Biochemist: The target is the type-1 glutamine amidotransferase domain of a putative glutamine-hydrolyzing GMP synthase from Chlamydia pneumoniae.

Its sequence is: TIFILDFGSQYTYVLAKQVRKLFVYCEVLPWNISVQCLKERAPLGIILSGGPHSVYENKAPHLDPEIYKLGIPILAICYGMQLMARDFGGTVSPGVGEFGYTPIHLYPC

The starting minibinder is: SREEREFRVLYIMSRLLVDLFREKSEDGSTASIPGAVVMGGFIVLIIIDPARRVLIVNGEEFIVPASLPEEESGFKLAKLLRRKFKELAN

The predicted pose of the binder on its target:
Amino acid sequence: TIFILDFGSQYTYVLAKQVRKLFVYCEVLPWNISVQCLKERAPLGIILSGGPHSVYENKAPHLDPEIYKLGIPILAICYGMQLMARDFGGTVSPGVGEFGYTPIHLYPC
Amino acid sequence: SREEREFRVLYIMSRLLVDLFREKSEDGSTASIPGAVVMGGFIVLIIIDPARRVLIVNGEEFIVPASLPEEESGFKLAKLLRRKFKELAN
């Protein structure tokens, strides 16, 4: 089972389709799903989708940082990467992101 | 086993990354797409770079040949990711 947390990307359901092509059960879930629910369902992996938001926006979606402690592998893309970079103490800028000492460019997906 | 489960999830994630890379390359897009994989308490950074026609995995370039089937590209990327996580764990 793979869970995709939907941050509003137009590609979220394309990602779900690609997971299902591999004969893997996949659910698209709201980004605000509880960490306890994730723990109880124990998926094989979690995907943090992209989205149209910047982490600098008021009321931007965010994650409970306990998700990183579940021991479940995570793939983060675009906005999901912005959240992860911020959660681990990195800096996030429009057009340029930095995680540790490596600059990266962050673009809407 | 845990190793088998971990590789299976890395393979699934690798297939998605290859698919995304090919979609953006066919689109004519030149914008880089950042990503990361977190496993076992470690983080591997991934940059999808259509302009340079590579995926960058913790600084190592991974070439996705157009002629290679998705399954083979995905398997090779999954092995690269597994190696990166093993390196970080040591």

Structural biologist: All structures and binding outcomes here are computed, with no experimental measurements behind them.

Biochemist: With the starting binder as the reference, would L16T+D19T+I33W be expected to raise or lower binding?

Structural biologist: Neither; predicted binding stays about the same. In the binder's first helix, L16 touches target Q18, V19 and I47, whereas the shorter threonine meets L15. T19 adds a hydrogen bond to target Q18. On the binder's first strand, the loosely engaged I33 becomes a tryptophan resting against target Y11, I77, C78 and Y101. Gains and losses may cancel.

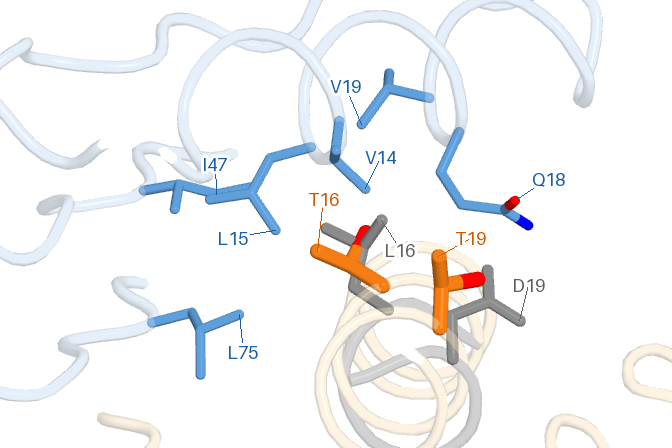
L16T+D19T near target L15, Q18, V19 and I47, with old side chains gray, new ones orange and target residues blue. Here and below, any dashes link polar atoms that lie close in one sampled model; some don't hold up in repeat predictions, and the text doesn't count them.

Biochemist: True or false: M13F+S32R+A36G changes binding very little.

Structural biologist: False, though narrowly: predicted binding improves slightly, and this becomes the reference. F13, in the first helix, keeps methionine's contacts with target P73, I74 and L75 and adds I47. The binder's loop residue R32 finds no steady partner, while G36 loses target M81 but keeps its backbone hydrogen bond with target A76. The ring plausibly fills the hydrophobic patch better, although its effect isn't isolated.

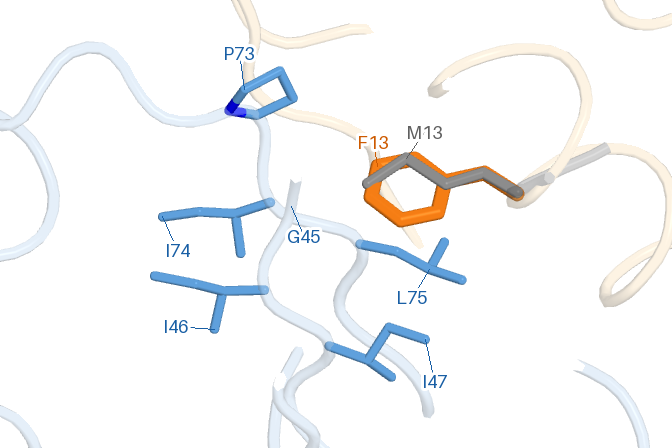
M13F beside target I47, P73, I74 and L75.

Biochemist: Is it correct to say that D27R outperforms the reference?

Structural biologist: No, predicted performance is on par, so the reference stays. D27, in the first helix, has no stable target contact. The longer arginine reaches target Y11 with a hydrogen bond, which apparently adds little by itself.

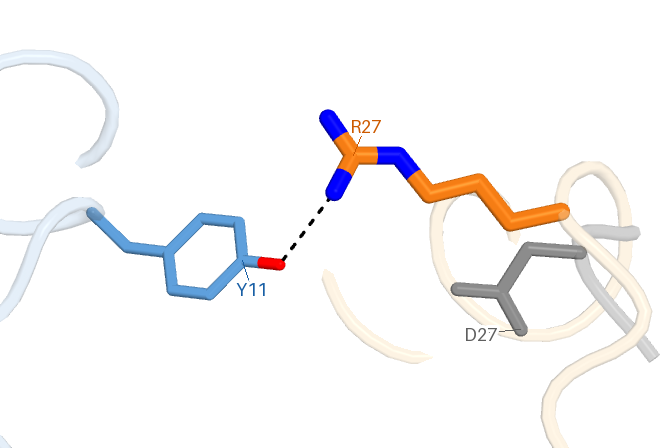
D27R with target Y11.

Biochemist: Assume V9M+F13M+P34W is introduced. Is binding predicted to drop?

Structural biologist: Yes, it's predicted to drop. M9 adds target I2 and G45 to valine's contacts with L44 and P73, but M13 gives up target I47. On the binder's strand, W34 retains the backbone hydrogen bond with target C78, while its packing shifts from C78 and L106 to V92 and P94. Losing phenylalanine's reach or proline's rigidity could be responsible.

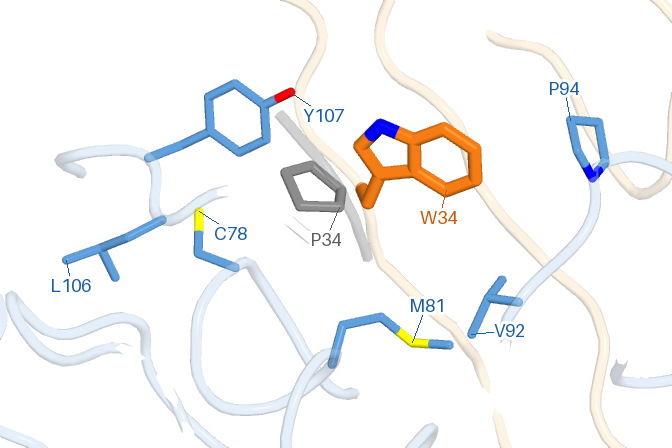
P34W among target C78, V92, P94 and L106.

Biochemist: Does V38L enhance binding?

Structural biologist: Yes, it enhances predicted binding and becomes the reference. Valine at this first-strand position touches target M84. Leucine, one carbon larger, also reaches Y68, I74 and F88, preserving the backbone hydrogen bond with I74. This lone edit earns the credit, probably by filling that hydrophobic pocket more completely.

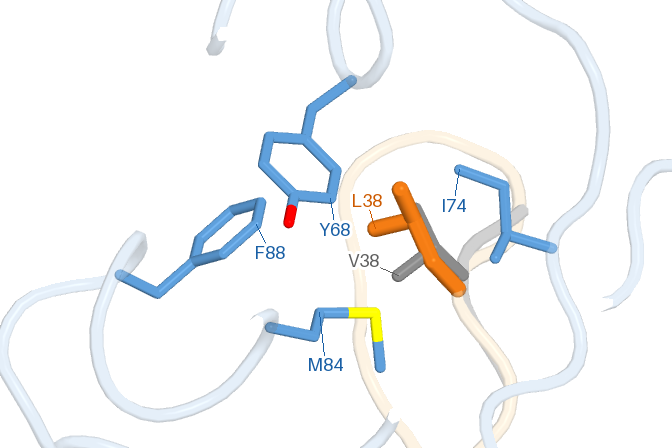
V38L among target Y68, I74, M84 and F88.

Biochemist: Does E23R+D27R+G35A make this a weaker binder?

Structural biologist: No, it's predicted to be stronger, and becomes the reference. E23 only grazes target Y11, whereas R23 lies against target V14, and R27 again hydrogen-bonds to Y11. The binder's L16 also picks up target L75. A35, like glycine, just brushes target A76, I77 and M81, though it might stiffen the strand. Since D27R alone changes little, the gain presumably needs at least one of the other edits.

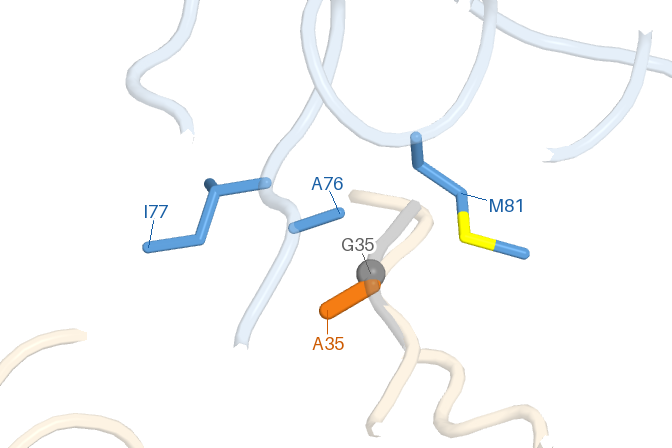
G35A near target A76, I77 and M81.

Biochemist: Relative to this reference, would D19L+G36V+I43Y raise or lower binding?

Structural biologist: Neither; it's expected to stay level. L19 keeps target Q18 and adds V14, which the binder's R23 loses. V36 gives the strand a side chain against target M81, M84 and F99. On the second strand, Y43 leaves target M84 and F88 for F99, hydrogen-bonding to the backbone of F99 and G100. It looks like an even trade.

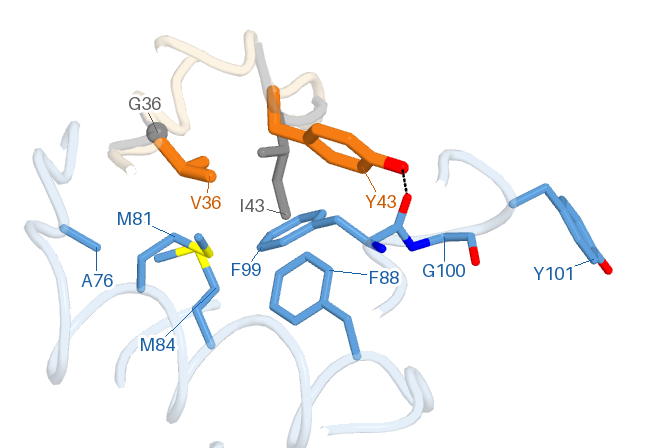
G36V+I43Y with target M81, M84, F88, F99 and G100.

Biochemist: True or false: V37I+L38Y+E70D changes binding very little.

Structural biologist: True, according to the predictions. I37 settles against target L75, which valine only skims. Y38 keeps leucine's partners and adds a hydrogen bond to the backbone of target Y68. Position 70, in the second helix, has no lasting contact either way. Elsewhere, the binder's R32 gains a salt bridge with target E98, but its R5, L16 and P34 lose contacts, perhaps offsetting the gains.

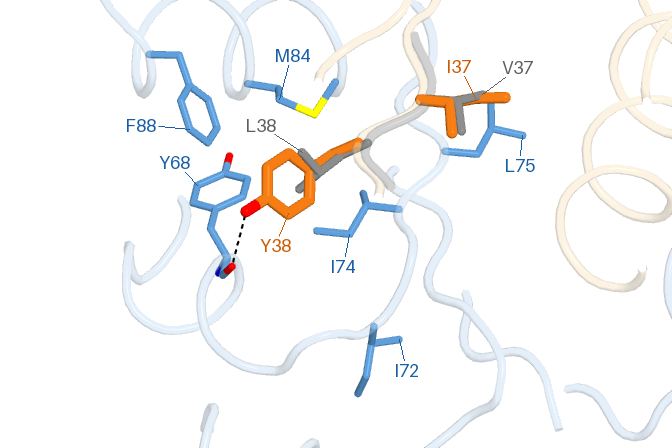
V37I+L38Y beside target Y68, I74, L75, M84 and F88.

Biochemist: Is it correct that R32F+A35M+L38W outperforms the reference?

Structural biologist: No, it's predicted to underperform. F32 and M35 replace marginal contacts with packing against target F99 and I77, respectively. W38 retains leucine's neighbors and hydrogen-bonds to the backbone of target Y68. However, the binder's R5 and R8 lose target L44, and its L16 loses L75. The added bulk may unsettle the helix, but no single edit can be blamed.

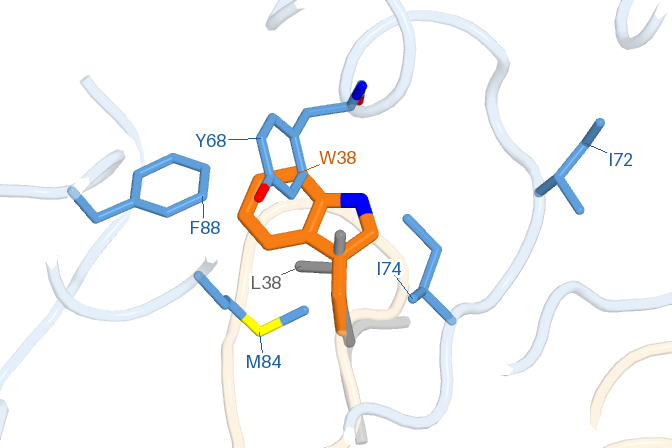
L38W among target Y68, I74, M84 and F88.

Biochemist: Suppose R5Y+F13Y+A35K is introduced. Is binding predicted to drop?

Structural biologist: Yes, the predicted drop is large, and the binder sits differently on the target. Y5 keeps arginine's partner, target L44, bonds to its backbone and adds P73. Y13 retains phenylalanine's contacts and hydrogen-bonds to the backbone of target I46 and P73. K35 loses even alanine's faint contacts. A hydroxyl or a charge may be costly in these hydrophobic surroundings, although the contacts alone don't explain such a fall.

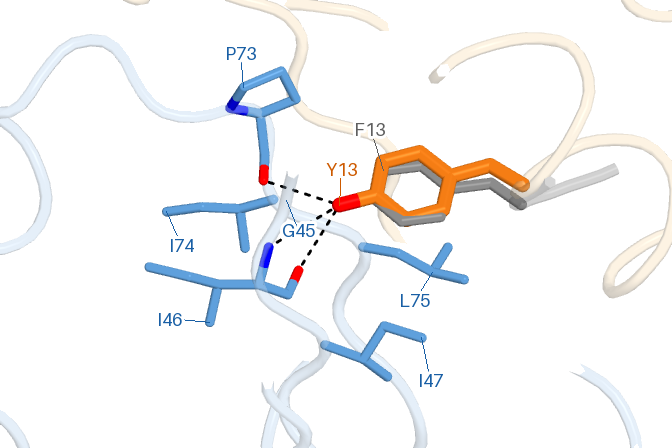
F13Y beside target I46, I47, P73 and L75.

Biochemist: Does L38M enhance binding?

Structural biologist: No, modelled binding is essentially unaltered. Like leucine, methionine touches target Y68, I74, M84 and F88 and keeps the backbone bond with I74. A few contacts shift elsewhere, but the pocket seems to accept either medium-sized hydrophobic side chain.

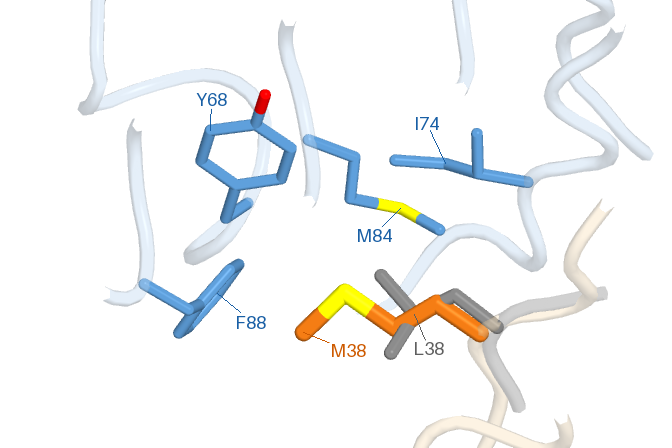
L38M among target Y68, I74, M84 and F88.

Biochemist: Does V9I+K24M+R32S weaken the binder?

Structural biologist: No, predicted binding is about unchanged. I9 adds target G45 to valine's contacts. M24 gives up lysine's contact with target Y11, and the binder's R27 loses its hydrogen bond there too. S32, like arginine, hardly engages the target. The binder's L20 now meets target Y11 and I77, which may compensate.

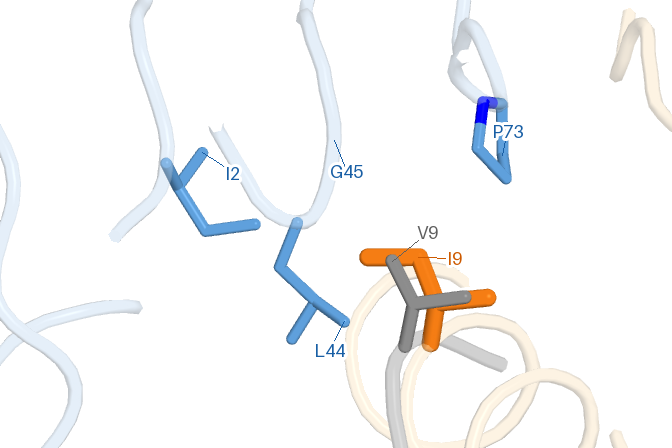
V9I near target I2, L44, G45 and P73.

Biochemist: Would D19H+R32L+G36R be expected to raise or lower binding?

Structural biologist: Lower it, the predictions say. H19 adds a hydrogen bond to aspartate's partner, target Q18, while L32 has no consistent contact. R36 keeps the backbone bond with target A76 but extends against M81, M84 and A85. Valine is tolerated there in another combination, so arginine's charge or length may be the problem. The binder's helix also loses some contacts, leaving the cause uncertain.

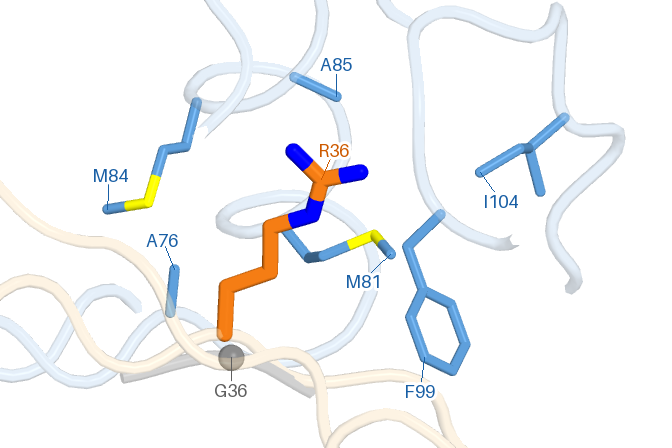
G36R with target A76, M81, M84 and A85.

Biochemist: True or false: L17I+L38F+I43W changes binding very little.

Structural biologist: False; predicted binding deteriorates. In the first helix, I17 touches target L75 just as leucine does. F38 loses target M84, while W43 keeps M84 and F88 and spreads to target Y68, A76 and Y101. The two large rings may crowd the same pocket, though this trial doesn't separate the edits.

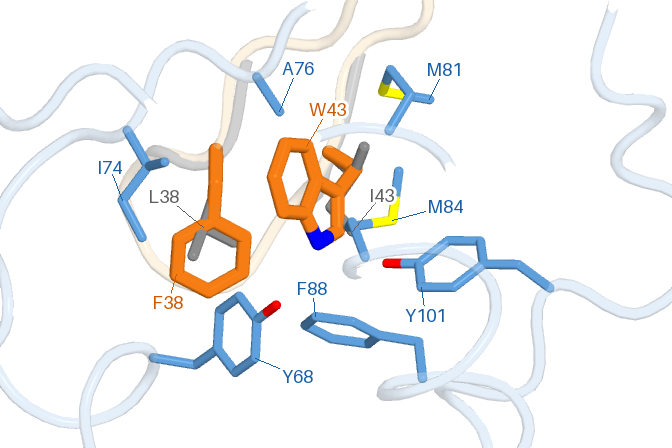
L38F+I43W among target Y68, A76, M84, F88 and Y101.

Biochemist: Which design is best overall?

Structural biologist: The one carrying M13F+E23R+D27R+S32R+G35A+A36G+V38L. It is predicted to bind far better than the start, with a confidently modelled interface.

Its sequence is: SREEREFRVLYIFSRLLVDLFRRKSERGSTARIPAGVLMGGFIVLIIIDPARRVLIVNGEEFIVPASLPEEESGFKLAKLLRRKFKELAN

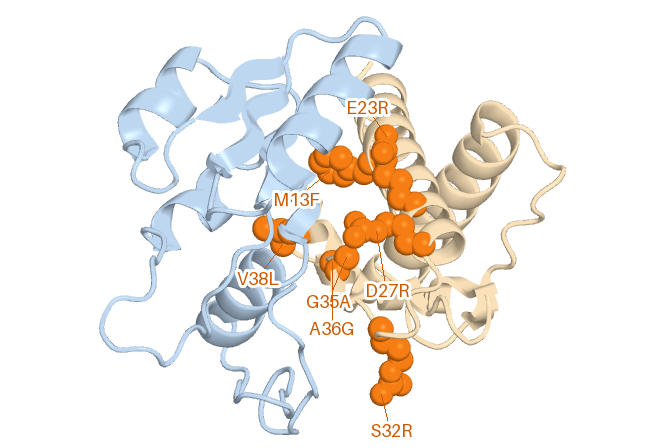
The final complex, with the target pale blue, the binder pale orange and side chains that differ from the start as orange spheres.

Biochemist: What does this target want from a binder?

Structural biologist: The predictions favor a hydrophobic helix face alongside a paired strand. On the binder's helix, V9, I12, F13, L16 and L17 cover a target surface including V19, L22, L44, I47, P73 and L75. Phenylalanine looks preferable at 13, though it only ever changes alongside other edits. Farther along, the long side chains of binder R23, K24 and R27 reach target V14 and Y11.

On the strand, binder P34, G36 and L38 make backbone hydrogen bonds with target C78, A76 and I74, respectively. The clearest preference is for leucine or methionine at 38, against target Y68, I74, M84 and F88, with binder I43 beside it. Tyrosine at 38 is tolerated in one combination, whereas the variants with phenylalanine or tryptophan fare worse.

More tentatively, the predictions favor keeping proline at binder position 34, a small residue at 35 and a small, uncharged one at 36, and avoiding tyrosine at 13. Extra hydrogen bonds or bulk do not reliably improve predicted binding; a close hydrophobic fit appears to matter more.